Mutating a minibinder against a PqqD family chaperone

The target is the PqqD family peptide modification chaperone from Nocardioides yefusunii, or possibly one domain of it.

Target sequence: MSNAADAPLPAAPAAGSGALSHSPDVAHTSVDPSGRHALVDLSSPSTPPRILAGPAAVIWECVDGSRDRAAVVAAVADEVGLSPDEVRDDVEGFVGELLGLGLLREGPA

Starting binder sequence: SKILIKEFKKTFEEYQKTGSKEIALELLKVIKKIFNSMSDEEIAQHLVGEDAIEEFFSKDFKPPRLFLLEVINGLLYILLQ

Predicted starting complex, target first:
Amino acid sequence: MSNAADAPLPAAPAAGSGALSHSPDVAHTSVDPSGRHALVDLSSPSTPPRILAGPAAVIWECVDGSRDRAAVVAAVADEVGLSPDEVRDDVEGFVGELLGLGLLREGPA
Amino acid sequence: SKILIKEFKKTFEEYQKTGSKEIALELLKVIKKIFNSMSDEEIAQHLVGEDAIEEFFSKDFKPPRLFLLEVINGLLYILLQ
């Protein structure tokens, strides 16, 4: 809480700070040796399959059910050979997109 | 390759109609066959602009700069391979 020293709730403005996991409502598989993934959202059959490639696929792979957002940032940074600061906004932004689409779940802190 | 694309479209249509997890798993197997037996250029030619790949370039998707560059490079890789 950098600007609100007296905030009565430590409630992070970012929803959830617990471990990230792949949603159980998403069927997915690796589709080639380059690490691309296909995702089918079982909760929305009208939605076409999604293909995650490149950094998107790396983020998906780094969500293993045991890592919170910061740990996913660190794991992605290590995988792509950058510092966490260099990738943080990108990774957190995409994780937020996946959460908003229901492709990831985030547990309680 | 045309046989696999027909199989994909048929399986996807059946999945959309039924919502069946079993059909979704079959759809993933067909997608895997496509990616393992077709060139990225051929996949892009038949599936880009289809609903299967659209979400990366949805007008509502605004990836961060790093991911925009990597997503574009990934699609260029698919289109140029």

Every structure and every change in binding described here is predicted by computation, not measured.

What happens when the binder's second helix takes Leu27→Gln and Phe35→Val? Computed binding goes down sharply, and the variant cannot be placed reliably on the target. In the starting design, which remains the template, Leu27 rests on the target's Pro49, and Phe35 lies against its Val31, Asp32, Arg36 and Ile51. A polar glutamine and a short valine would both reduce hydrophobic coverage, but their effects cannot be separated here.

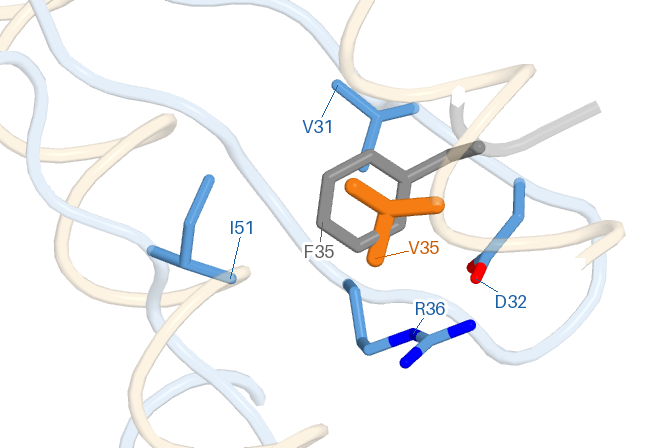
Phe35→Val is laid onto the earlier pose near target Val31, Asp32, Arg36 and Ile51, with the old side chain gray, the new one orange and target residues blue. The close-ups each come from a single predicted structure, whose polar contacts are dashed; only those that persist from model to model count as bonds in the text.

How does Glu55→Val, in the binder's fourth helix, fare? Computed binding goes up, and this variant becomes the template. Neither side chain touches the target steadily, so direct contacts do not explain the gain. The binder does shift position, and exchanging a charge for a small hydrophobic group may act indirectly through that movement.

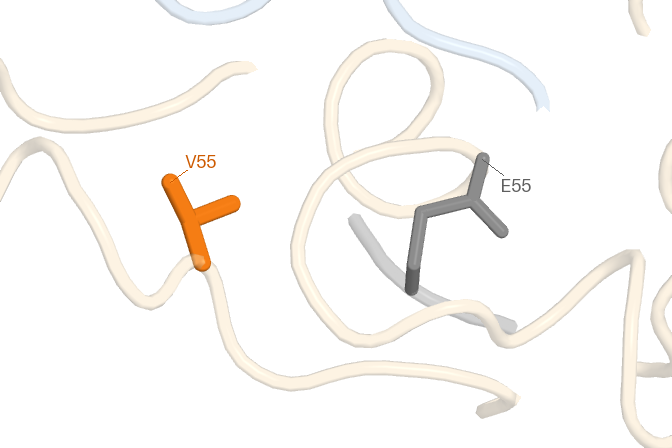
Glu55→Val is shown with the old binder laid onto the new pose and no target residue near enough to draw.

What comes of Leu28→Phe with Phe35→His, both in the second helix? The pair sends computed binding down. Phe28 covers the same target strand residues as the leucine: Ala27, His28, Thr29, Ala38 and Val40. His35 keeps target Val31 and Arg36, hydrogen bonding to the latter, but loses Ile51. As the pose moves, binder Lys32 trades target Val31 for Thr29, and binder Asn36 loses its hydrogen bond to Val31's backbone. Either extra bulk at 28 or polarity at 35 could be responsible.

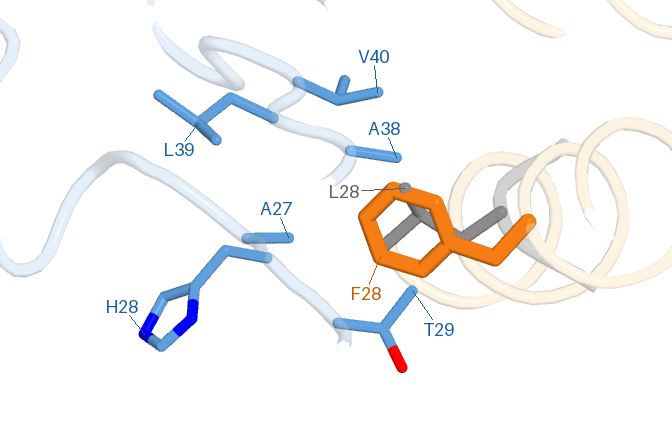
Leu28→Phe is shown with target Ala27, His28, Thr29, Ala38, Leu39 and Val40.

What about Leu28→Gln alone? Computed binding goes far down, and no dependable pose emerges. Glutamine is close to leucine in size, but its amide needs hydrogen bond partners. The target patch around Ala27, Ala38 and Val40 probably offers too few to repay taking it out of water.

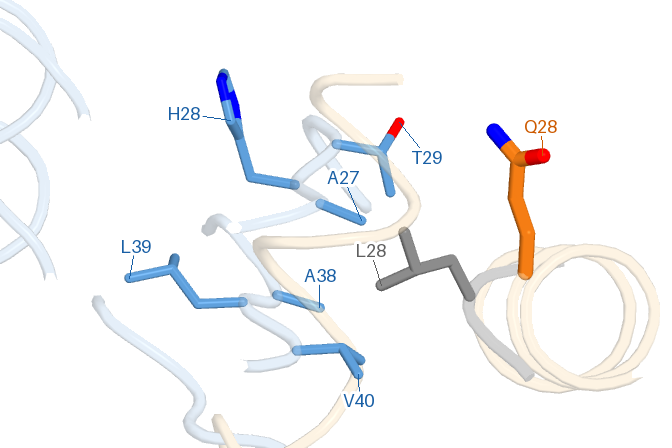
Leu28→Gln is laid onto the earlier pose beside target Ala27, His28, Thr29, Ala38, Leu39 and Val40.

And Leu28→His? Computed binding goes down steeply, again leaving the binder's placement uncertain. Histidine puts polar ring nitrogens where leucine offered only hydrocarbon. Since phenylalanine still allowed a pose, polarity seems a greater problem on this patch than a ring shape.

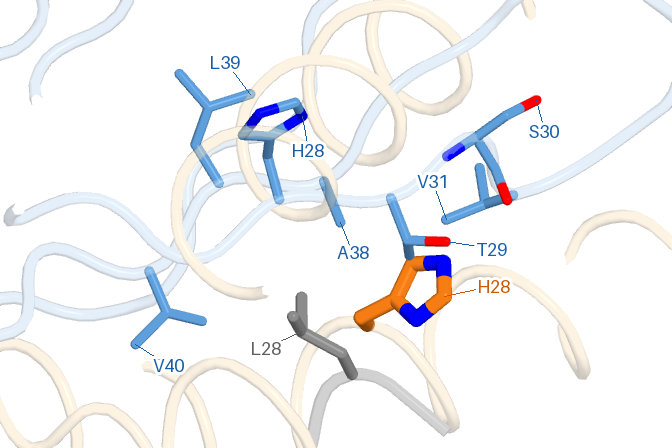
Leu28→His is laid onto the earlier pose among target His28, Thr29, Ser30, Val31, Ala38, Leu39 and Val40.

What does Asp40→Glu do in the binder's third helix? It brings computed binding down. Both acids form a salt bridge with target Arg36. The variant even adds contacts, with binder Val55 reaching target Ile51, Phe56 making a backbone hydrogen bond with target Ala53, and Phe61 meeting target Val80. These do not account for the drop, though the longer, more flexible glutamate may cost more to hold in place.

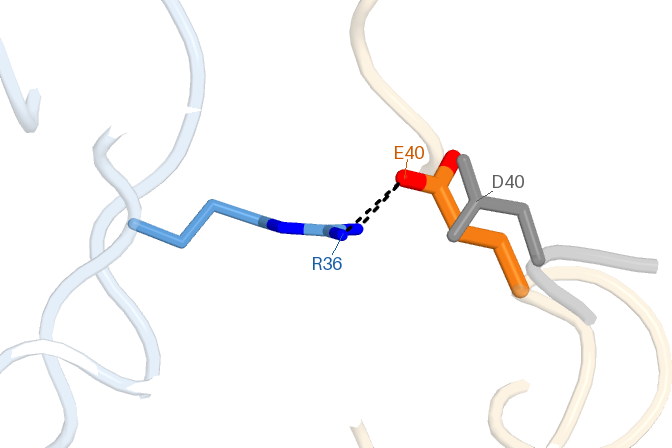
Asp40→Glu is shown with target Arg36.

How does the first helix respond to Tyr15→Ser? Computed binding goes down. The tyrosine lies across target Val40, Leu42 and Pro45 and hydrogen bonds to the backbone of Asp41, whereas serine manages only a hydrogen bond to Pro45's backbone. Binder Gln16 and Leu25 pick up target Ser46 and Leu42, but binder Ile31 loses target Ala38, and Lys32 and Asn36 let go of target Val31. A small polar group apparently cannot replace the ring's broad coverage.

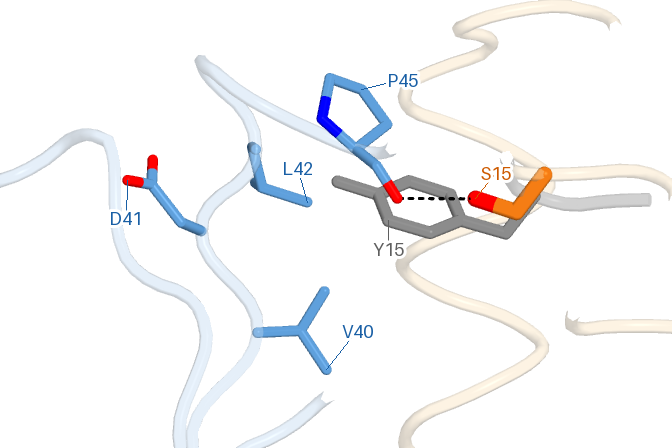
Tyr15→Ser is shown with target Val40, Asp41, Leu42 and Pro45.

What follows from Leu25→Lys in the second helix plus Phe61→Tyr in a loop? Down goes computed binding, and the pose changes. Leu25 only grazes target Ala27, while Phe61 sits against target Pro55 and Val87; neither replacement holds a steady contact. Tyrosine's hydroxyl may be awkward on that nonpolar surface, but the new charge at 25 could equally be the cause.

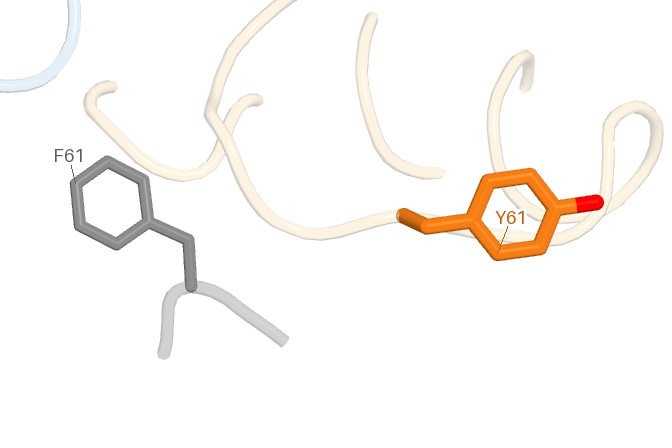
Phe61→Tyr is shown with the old binder laid onto the new pose and no target residue close enough to draw.

What if Lys32→Arg in the second helix accompanies Glu70→Lys in the first strand? Computed binding stays about level, so the template is kept. Arg32 retains the lysine's contact with target Val31 and adds a hydrogen bond to Thr29. Position 70 gives up its salt bridge with target Arg36 and touches Leu82 instead, while binder Ala52 meets target Pro48. Gains and losses may cancel, or each may be minor.

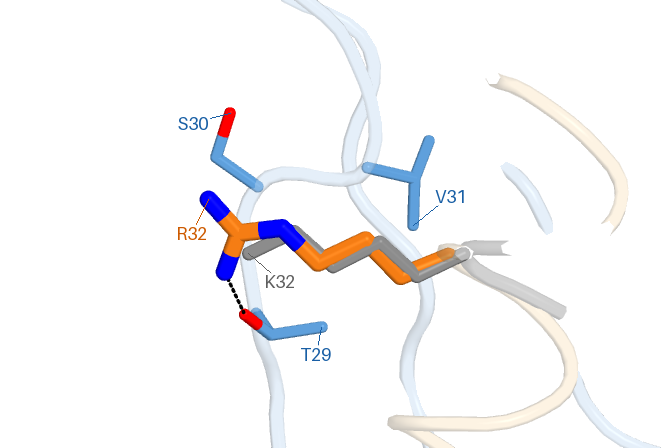
Lys32→Arg is shown with target Thr29, Ser30 and Val31.

What is the effect of Gln16→Val in the first helix? Computed binding goes down by a wide margin. Glutamine just brushes target Pro45 and Ser46, and valine settles against Ser46 in a shifted pose. So small a change in contacts does not explain the loss. Valine's branched shape is less favorable in helices and might disturb the neighboring binder Tyr15.

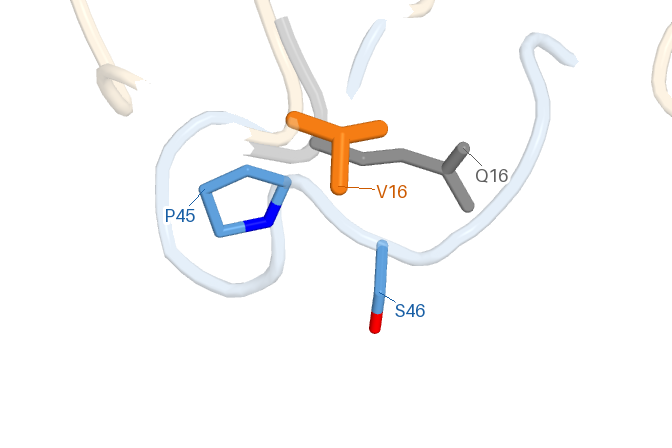
Gln16→Val is shown with target Pro45 and Ser46.

Where do Phe61→Ala and Glu70→Val together leave the design? Computed binding hardly moves. The binder repositions, losing both Phe61's contacts with target Pro55 and Val87 and Glu70's salt bridge with target Arg36, and neither new residue engages the target steadily. Those interactions seem dispensable on this template, so the loss of the ring's contacts is unlikely by itself to explain the drop in the Tyr61 variant.

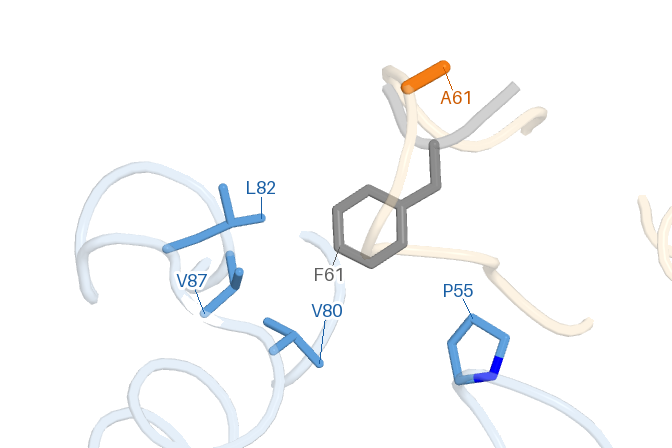
Phe61→Ala is shown with target Pro55, Val80, Leu82 and Val87.

And Glu70→Val by itself? Computed binding is essentially unchanged. The salt bridge to target Arg36 disappears, Val70 finds no lasting partner, and binder Val55 gains target Ile51. The bridge may be worth little because binder Asp40 already pairs with that arginine in the template.

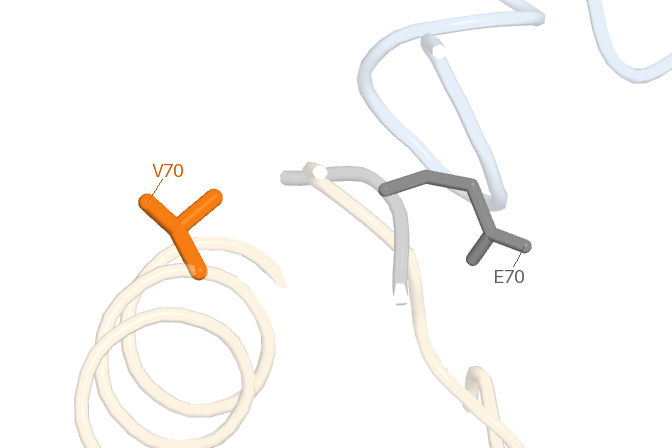
Glu70→Val is shown with the old binder laid onto the new pose and no target residue within drawing range.

How does Leu69→Ile, next door in the strand, turn out? It leaves computed binding about where it was. Leucine has no steady target contact, while isoleucine reaches target Ala56. One hydrophobic side chain replaces another of equal size, and the added contact is probably too small to matter.

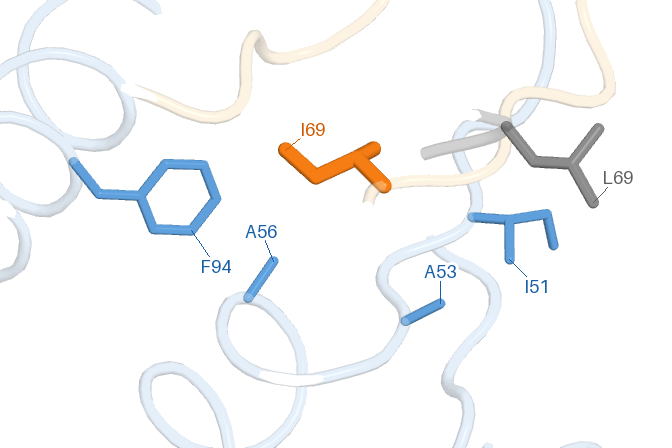
Leu69→Ile is shown near target Ile51, Ala53, Ala56 and Phe94, with the old binder laid onto the new pose.

What does Glu70→Ile bring? Computed binding holds roughly steady. Isoleucine cannot form the salt bridge with target Arg36 and only skims target Ile51. Along with the lysine and valine results, this suggests that the template does not need an acid here and gains little from a hydrophobic residue.

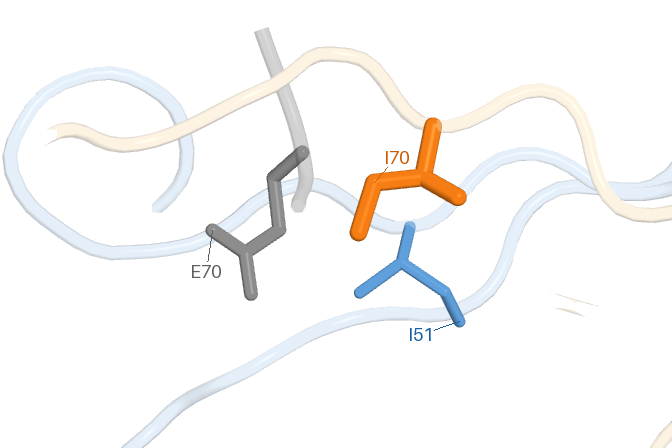
Glu70→Ile is shown near target Ile51, with the old binder laid onto the new pose.

How about Leu69→Ala? Computed binding goes neither clearly up nor down. Like the leucine, alanine makes no steady target contact, although binder Phe61 gains target Val80. Side chain size at 69 appears unimportant on this template.

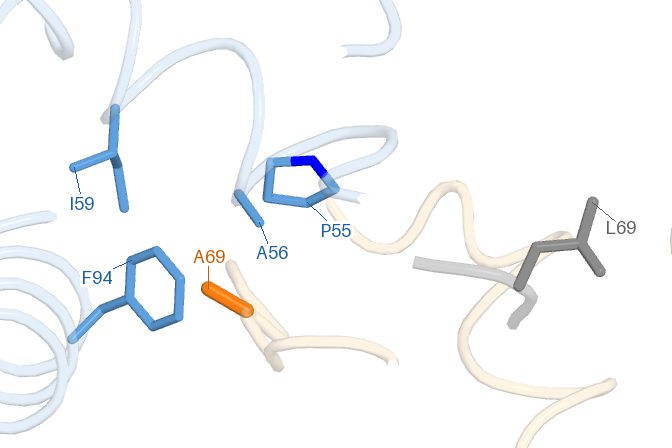
Leu69→Ala is shown near target Pro55, Ala56, Ile59 and Phe94, with the old binder laid onto the new pose.

What results from Pro63→Asn in the loop with Leu68→Tyr in the first strand? Computed binding goes up, and both mutations pass into the template. Position 63 stays clear of the target before and after, but Tyr68 reaches target Asp90, where leucine had no steady partner. In the shifted pose, binder Phe56 meets target Arg36 and forms a backbone hydrogen bond to it, Phe61 touches target Gly54, and binder Asn36 loses its bond to target Val31. Tyrosine's reach or a loop freed of one proline could each contribute.

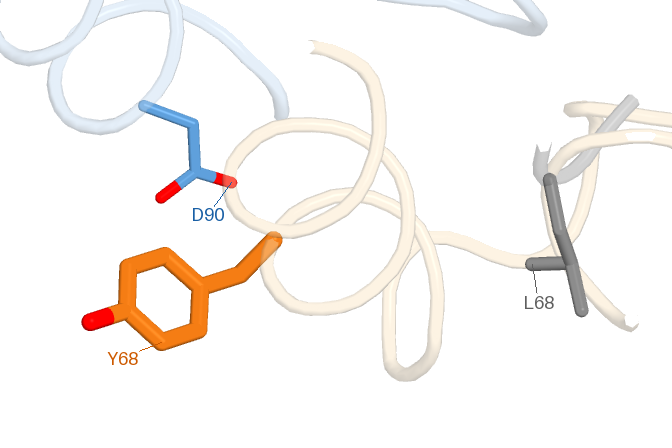
Leu68→Tyr is shown near target Asp90, with the old binder laid onto the new pose.

What does Leu75→Glu do in the binder's second strand? Computed binding goes up greatly, making this variant the template. Leu75 lies against target Arg50, Leu52 and Phe94, yet Glu75 has no steady target contact. The binder moves: Phe56 gains target Ile51 and Ala53, and Ser58 gains target Pro55, while Phe35 leaves target Arg36, Phe56 loses its hydrogen bond to that arginine, and Phe61 leaves target Gly54. Binder Leu66 now covers the patch that Leu75 occupied. Glutamate's preference for water may disfavor the old arrangement and let a better one form.

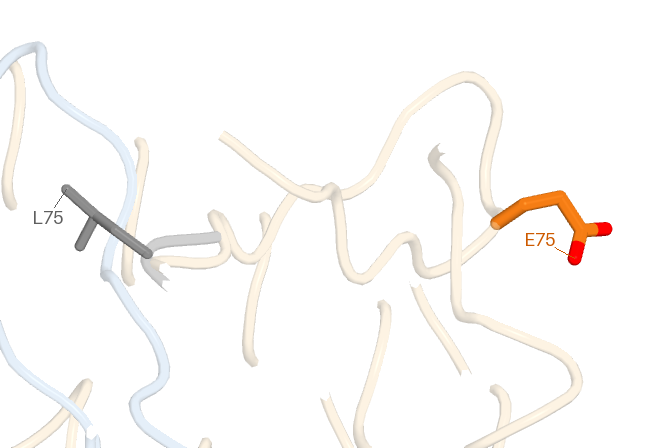
Leu75→Glu is shown with the old binder laid onto the new pose and no target residue near enough to appear.

What happens with Pro64→Val in the loop and Phe67→Tyr in the first strand? Computed binding is much the same, and the template stays. Val64 keeps the proline's contacts with target Pro55, Ala56 and Phe94 but loses Ile59 and Asp90. Tyr67 preserves the backbone hydrogen bond with target Ile51, an interaction that needs no particular ring. Binder Phe61 and Tyr68 gain target Asp90 and Thr47, while Ser58, Phe61 and Leu66 lose target Pro55, Val58 and Arg50, respectively. These exchanges may roughly balance.

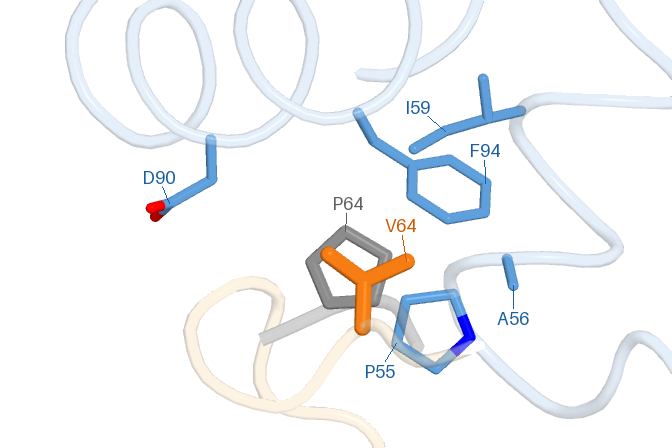
Pro64→Val is shown with target Pro55, Ala56, Ile59, Asp90 and Phe94.

The best design overall carries Glu55→Val, Pro63→Asn, Leu68→Tyr and Leu75→Glu. Its computed binding is far above that of the start, and its interface is predicted with confidence.

Final binder sequence: SKILIKEFKKTFEEYQKTGSKEIALELLKVIKKIFNSMSDEEIAQHLVGEDAIEVFFSKDFKNPRLFYLEVINGELYILLQ

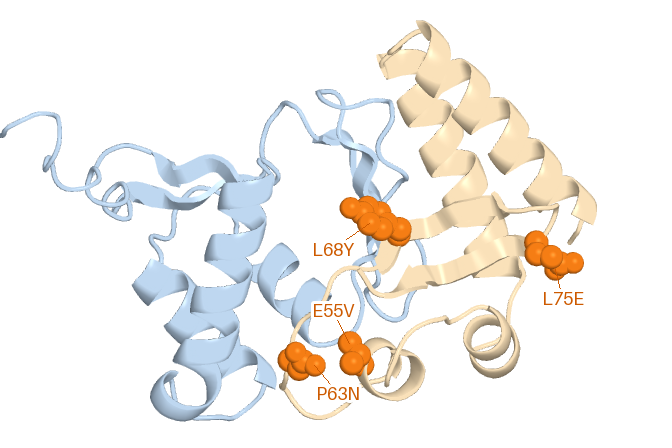
The final complex shows the target in pale blue, the binder in pale orange and the side chains that differ from the start as orange spheres.

So what does this target want from a binder? The predictions favor hydrophobic coverage of its strands and nearby loops: leucine at binder position 28 against target Ala38 and Val40, and tyrosine at 15 across target Val40, Leu42 and Pro45. Binder Phe8, Phe12, Leu27 and Ile31 gather around target Pro49, and Phe35 covers target Val31 and Ile51, although none was tested alone. Aspartate is preferred to glutamate at 40, opposite target Arg36.

In the final model, binder Phe61, Pro64 and Leu66 supply nonpolar side chains to the target's helices, and the backbones of binder residues 67 and 69 pair with target Ile51 and Pro49. Tyr68 now lies by target Pro48 and Arg50. The tolerance seen at binder positions 61, 69 and 70 belongs to an earlier pose and may not carry over.

The predictions argue against polar residues at binder position 28, serine at 15, valine at 16, and the tested combinations that remove Phe35. They favor valine at 55, Asn63 together with Tyr68, and glutamate at 75, where a side chain off the interface appears to help the rest of the binder sit better.